# Shaping a minibinder against a cobalt chelatase

A binder for this site on a cobalt chelatase from Gemmatimonadota has two kinds of chemistry to satisfy. The target's strands present greasy leucine and phenylalanine side chains, while the surrounding loops offer charges and backbone groups that lose their water when covered. Every structure and binding outcome described here is computed, not measured.

The target's sequence: MFPCTTRRHAFAQFLVCASGCCCGRTDKGKPAVPVSRLKTEWRARRLNPRVQLTIAECLGPCDLVNVVAVFSDDDPIWLGGLVEEQSFVELVLWATASRDASQLLPLPPTLQPHRFQRFTAPPPSPELL

The starting design, an 83-residue minibinder: HLKFIIRNIDPSNLAKNLVAVFAILAFFLQRGKLTEKEVKEELKELSKYLKIDIDADEVLEAMKEPDDDDEFEYLAKKYEENA

In silico complex, binder last:
């Protein structure tokens, strides 16, 4: 039995890139990441602590702005090209439905086109190091 | 396999993404996929890899508070300033 001493009780962790080379590049005509709205929605819907939101800087890859990673007991889900406000609305809805179900629900069809493989399976490419 | 994921978060900005690393480790700790010992070892290896003085015990203590990404942000800034 592995002891767990943390009081965080999340079954899903949403890691949202907000800035850096691949996110929030309005200076290059890319849309801003709606960080304030995401934080407001997370609080208003009381998604923490069961579905956690973490705002980070660049997650790579920079070509697929904007990027989100979602961790659970399953393999991580990576989403890229989140340039529409509606995509972030769908993200909040997915997190909310998952909280209500007490487990991370399957990736909604509206977000499927944004899914990508962040890391290829073995053998690792030297270019991925 | 978490080492592979953590190390491949944009290596040119890993020091600035310490909050993300701490949050991922905290998540896997509370899901039972890592032990406290394993988290400490990962933080020590990360410290050596980045050449940043990360206090593994301090980070682990921060992981014991719910919804404590603010504390991760504080620690990340502190460690980056000491780099």

Each trial alters the template, meaning the best design so far, and is compared with it.

## The first helix and the binder's loops

What does Q30H do in the binder's first helix? It is predicted to be harmless. Gln30 lies against the target's Thr6, Arg8 and Ala10 and hydrogen-bonds to the Ala10 backbone, whereas histidine keeps only the Arg8 contact. The binder also shifts, which may offset the loss. The template keeps glutamine.

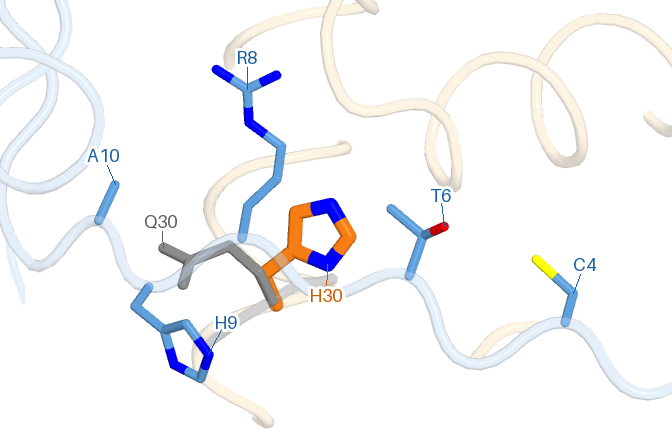
Q30H near the target's Thr6, Arg8 and Ala10, with the old side chain in gray, the new one in orange and target residues in blue. The close-ups each come from a single predicted structure, whose polar contacts are dashed; some don't hold up in repeat predictions, and the text doesn't count them.

How does R31F/D67N fare? The predicted effect is neutral, and the pair is not kept. The binder's Arg31 hydrogen-bonds to the target's Ala10 backbone, touches Phe11 and forms a salt bridge with Asp73; phenylalanine merely rests against Phe11 and Asp73. Loop residue 67 leaves the target's Asn48 for Gln52 and a hydrogen bond to Arg8. The binder shifts and gains contacts with the target's Thr6 to Arg8, so gains may balance losses.

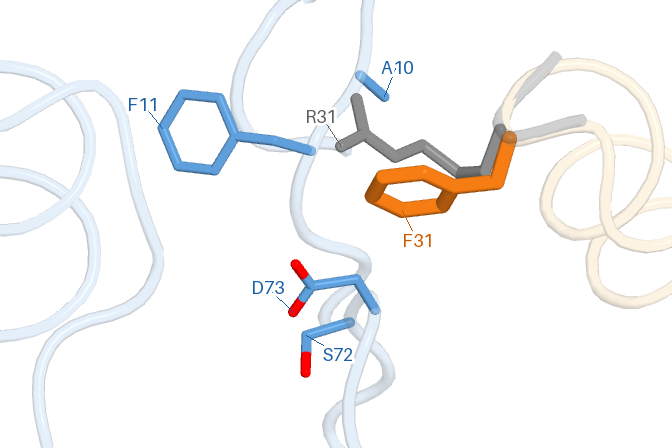
R31F beside the target's Ala10, Phe11 and Asp73.

What happens with N17I/D67T? The pair is predicted to diminish binding greatly and is dropped. In the template, Asn17 hydrogen-bonds from a loop to the backbone of the target's Glu57 and Cys58, and Asp67 touches the target's Asn48. Isoleucine's side chain cannot make such bonds, a plausible cause. However, the variant has no reliable placement on the target, and threonine may contribute.

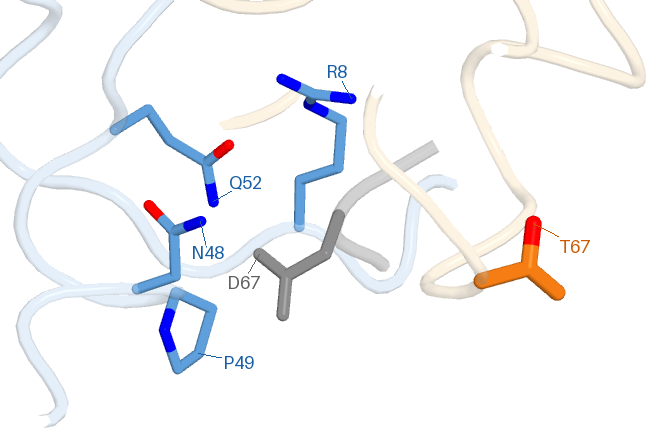
D67T, overlaid on the earlier pose, near the target's Arg8, Asn48 and Gln52.

And N17L/K33I? This too is a far poorer predicted binder, with no dependable pose, and it is discarded. Leucine removes the hydrogen bonding of Asn17, while isoleucine replaces a loop lysine that bonds to the backbone of the target's Asp73. Both collapses involve losing Asn17, which suggests that its amide matters, although neither trial isolates it.

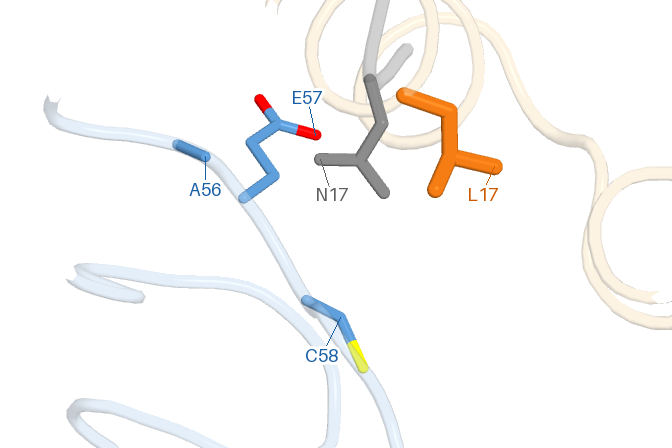
N17L, overlaid on the earlier pose, beside the target's Glu57 and Cys58.

What comes of R31H? Predicted binding is essentially unchanged, so arginine stays. Histidine preserves the hydrogen bond to the target's Ala10 backbone and trades the Asp73 salt bridge for a hydrogen bond. The Phe11 contact goes, as does the binder's Lys33 contact with Asp73, while new backbone bonds reach the target's Asn48 and Gln52. The salt bridge appears dispensable.

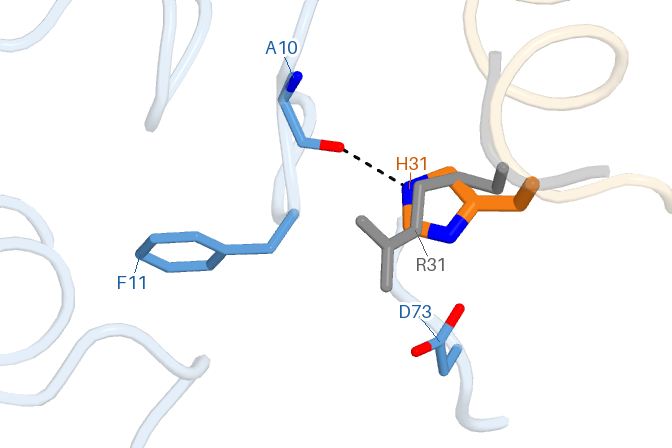
R31H with the target's Ala10, Phe11 and Asp73.

## The N-terminal loop

What is the effect of N8Y/N13H? It is predicted to boost binding, and this design becomes the template. Asn8 touches the target's Phe119 and makes a backbone hydrogen bond to Arg118; tyrosine instead settles against Phe71 and Pro76, nonpolar surfaces suited to an aromatic ring. Asn13 has no lasting contact, while histidine grazes the target's Cys58, Leu59 and Arg118. The binder shifts, and its Phe4 and Ile5 leave the target's Phe119 and Phe71, respectively. This trial alone cannot divide the credit.

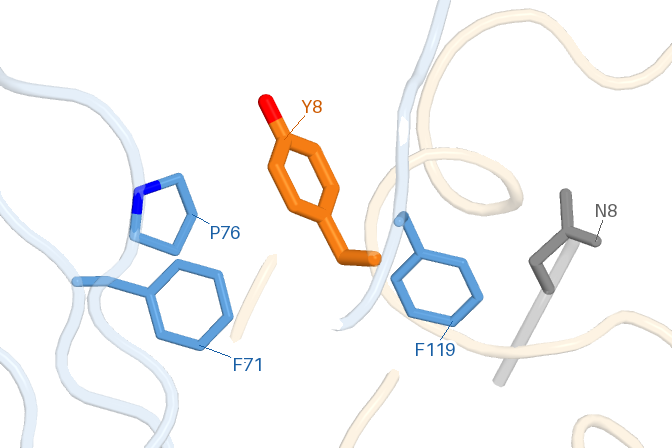
N8Y near the target's Phe71, Pro76 and Phe119, with the old binder overlaid on the new pose.

Does K3R matter? Its predicted effect is neutral, and it is not adopted. Neither lysine nor arginine, both positively charged, holds a steady contact with the target. Contacts appear elsewhere, with the target's Thr6 and Arg8, but bring no evident advantage.

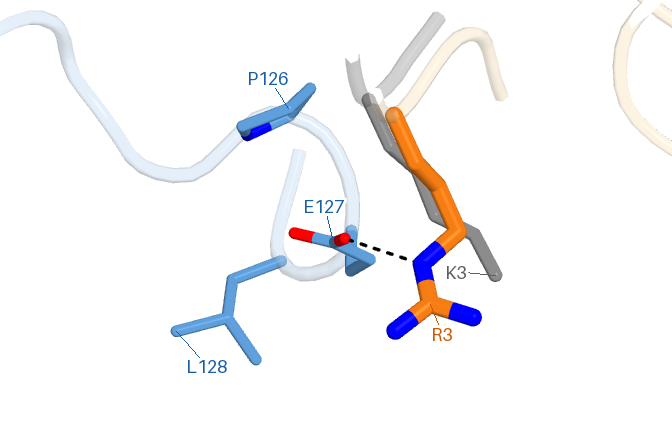
K3R with the target's Pro126, Glu127 and Leu128.

How does the design respond to K16G? The predicted effect is positive, and glycine joins the template. Both residues only brush the target's Glu57, but the binder's His13 now rests against the target's Leu59. Glycine permits backbone angles that other residues resist, so it may let this loop settle more closely just ahead of Asn17.

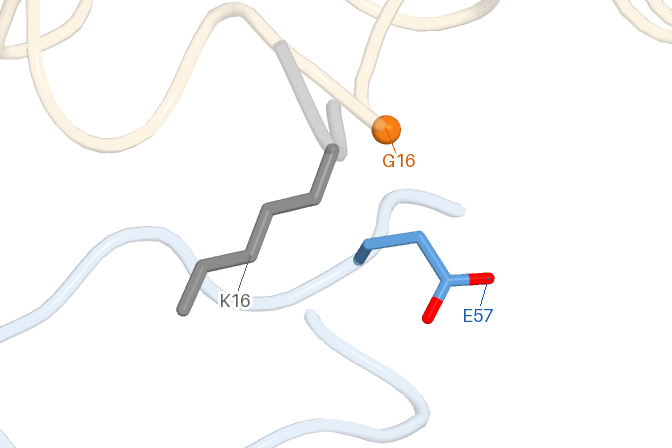
K16G next to the target's Glu57.

## The third helix and the loop after it

What does K64R bring? It is predicted to be harmless, but lysine stays. This third-helix residue exchanges a contact with the target's Thr6 for a hydrogen bond to Thr5, and the binder's Asp67 picks up a contact with the target's Arg8. Either long, basic side chain seems to serve.

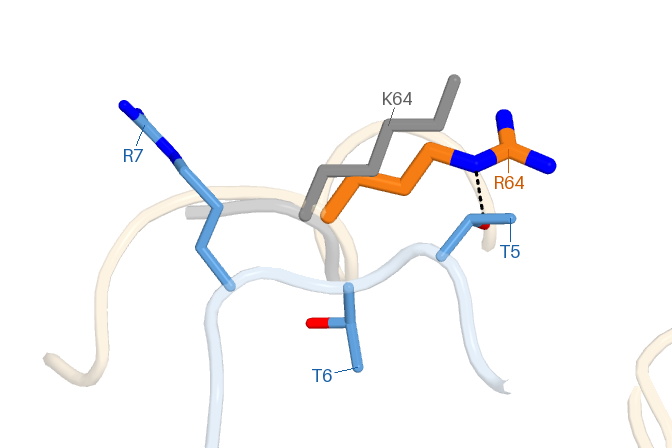
K64R near the target's Thr5, Thr6 and Arg7.

What about its loop neighbor, with E65H? Predicted binding stays about level, and the replacement is left behind. Glutamate skims the target's Arg8, and histidine skims Arg7 and Arg8. Losing a negative charge near arginines might seem costly, but the side chain is probably too peripheral to matter.

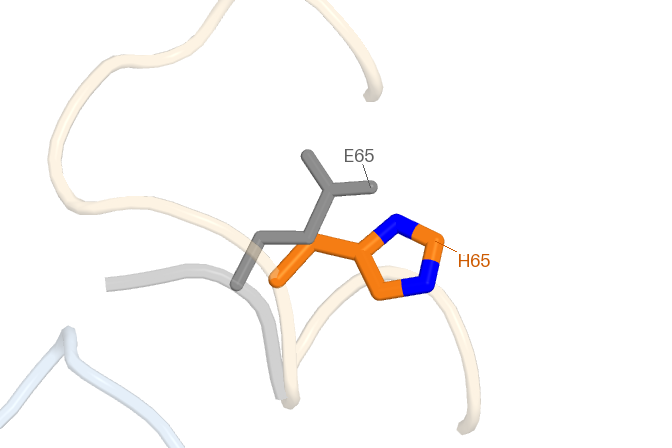
E65H, with no target residue close enough to be drawn.

## The first helix and the stretch leading into it

How does I24Y turn out? It is predicted to be very harmful and is rejected. Both side chains lie against the target's Phe71 from the first helix, and a salt bridge even appears between the binder's Asp10 and the target's Arg118. The contacts do not explain the drop; the bulky ring or its hydroxyl may suit this nonpolar spot badly.

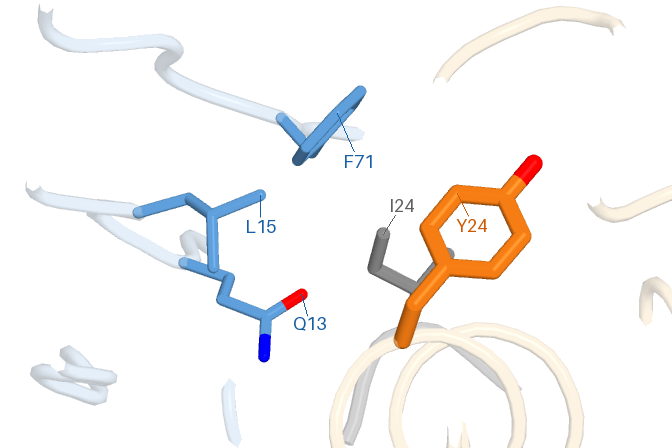
I24Y among the target's Gln13, Leu15 and Phe71.

What follows from the reversal Y8N? It is predicted to diminish binding, so tyrosine remains. Asparagine still reaches the target's Phe71 but loses Pro76, and a salt bridge from the binder's Asp10 to the target's Arg118 does not compensate. Since His13 is retained, this trial isolates a benefit from Tyr8, probably because its ring covers more nonpolar surface.

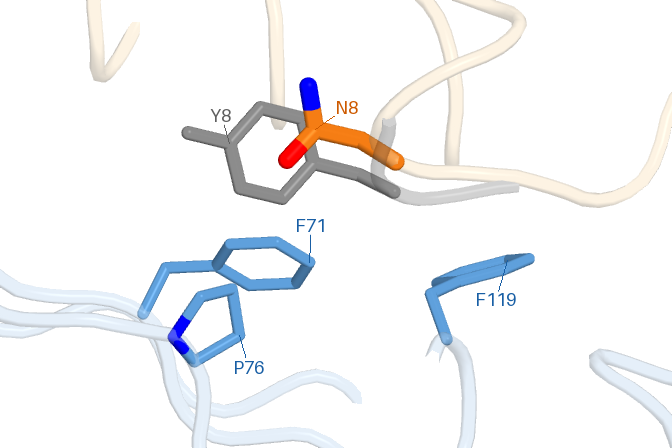
Y8N near the target's Phe71, Pro76 and Phe119.

Does H1S make a difference? The predicted effect is negligible, and the template stands. Neither histidine nor serine at the binder's N-terminal tip stays in contact with the target, so there is little to gain or lose.

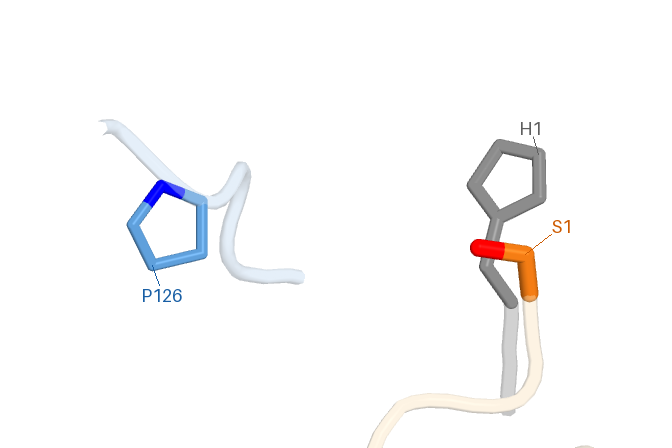
H1S with the target's Pro126.

What results from A23L? The predicted effect is negative, and alanine stays. Both residues touch the target's Thr54 and make a backbone hydrogen bond to Gln13. With leucine, the binder's residues 8 to 10 gain contacts with the target's Arg118 and Leu59, but His13 loses its hold on Leu59 and Gln30 its packing against Ala10. The larger side chain may disturb how the helix sits on the strands.

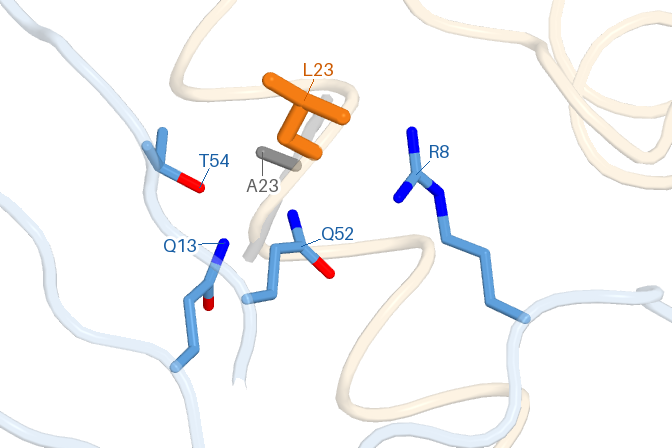
A23L beside the target's Gln13, Gln52 and Thr54.

What does I24L do? It is predicted to be helpful and enters the template. Leucine meets the target's Phe71 just as isoleucine does, so the contacts offer no explanation. Leucine is equally large but branches farther from the backbone and generally suits helices better, so it may improve the fit without tyrosine's bulk or polarity.

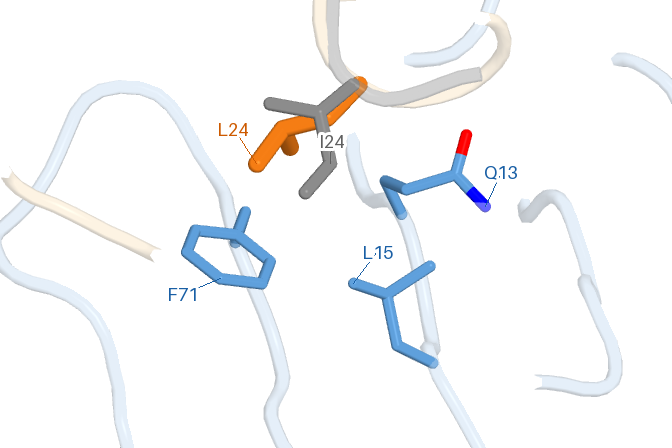
I24L among the target's Gln13, Leu15 and Phe71.

How does F28Y fare, a turn farther along the helix? It gives a far poorer predicted binder and is not kept. Phe28 makes only glancing contact with the target's Phe71, whereas tyrosine hydrogen-bonds to the target's Asp74 backbone in a different binding pose. The added hydroxyl may be hard to accommodate in the original arrangement, and its new bond does not make up for the change.

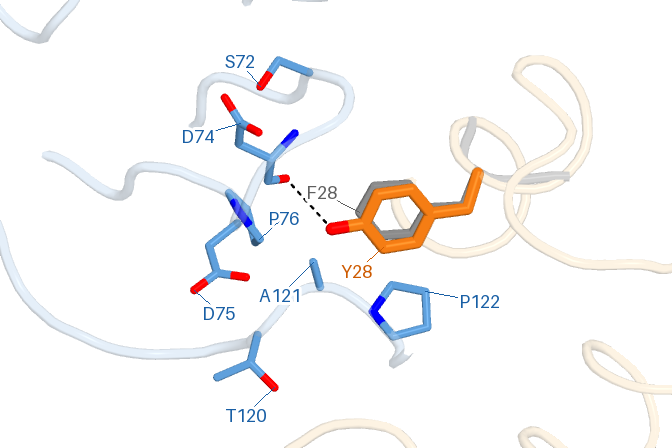
F28Y near the target's Ser72, Asp74 and Pro76, with the old binder overlaid on the new pose.

## The resulting interface

The best design overall carries N8Y/N13H/K16G/I24L. It is a far better predicted binder than the starting design, and its interface is modelled with confidence.

Its sequence: HLKFIIRYIDPSHLAGNLVAVFALLAFFLQRGKLTEKEVKEELKELSKYLKIDIDADEVLEAMKEPDDDDEFEYLAKKYEENA

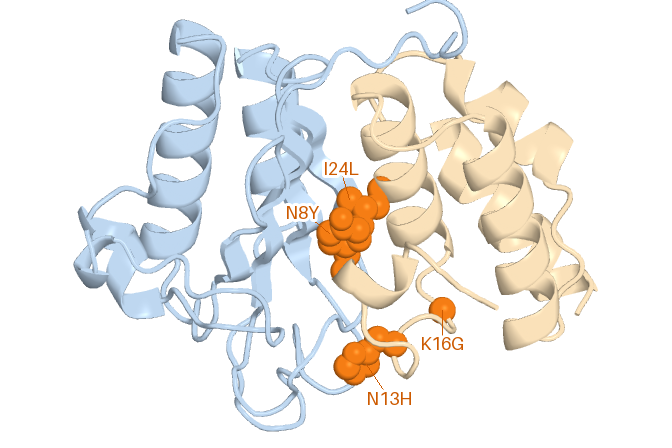
The final complex, with the target in pale blue, the binder in pale orange and side chains that differ from the start as orange spheres.

The predictions favor a closely fitted, nonpolar face on the binder's first helix: small Ala23 against the target's Thr54, leucine at 24 against Phe71, and phenylalanine at 28. Ala20 meets the target's Leu15, and Phe27 spans its Ala10 to Gln13, Phe71 and Ser72, though neither is tested by replacement.

In the N-terminal loop, they favor aromatic Tyr8 over the target's Phe71 and Pro76, glycine at 16, and probably the Asn17 amide facing the backbone of the target's Glu57 and Cys58. His13 bonds to the target's Leu59 backbone, but its separate contribution is unknown.

Polar contacts complete the interface, including the untested Asp69 with the target's Arg8 and Thr54. Binder positions 30, 31 and 64 tolerate the alternatives tried, as do the peripheral 1, 3 and 65. The predictions argue against tyrosine at 24 or 28, extra bulk at 23 and, less certainly, a greasy side chain in place of Asn17.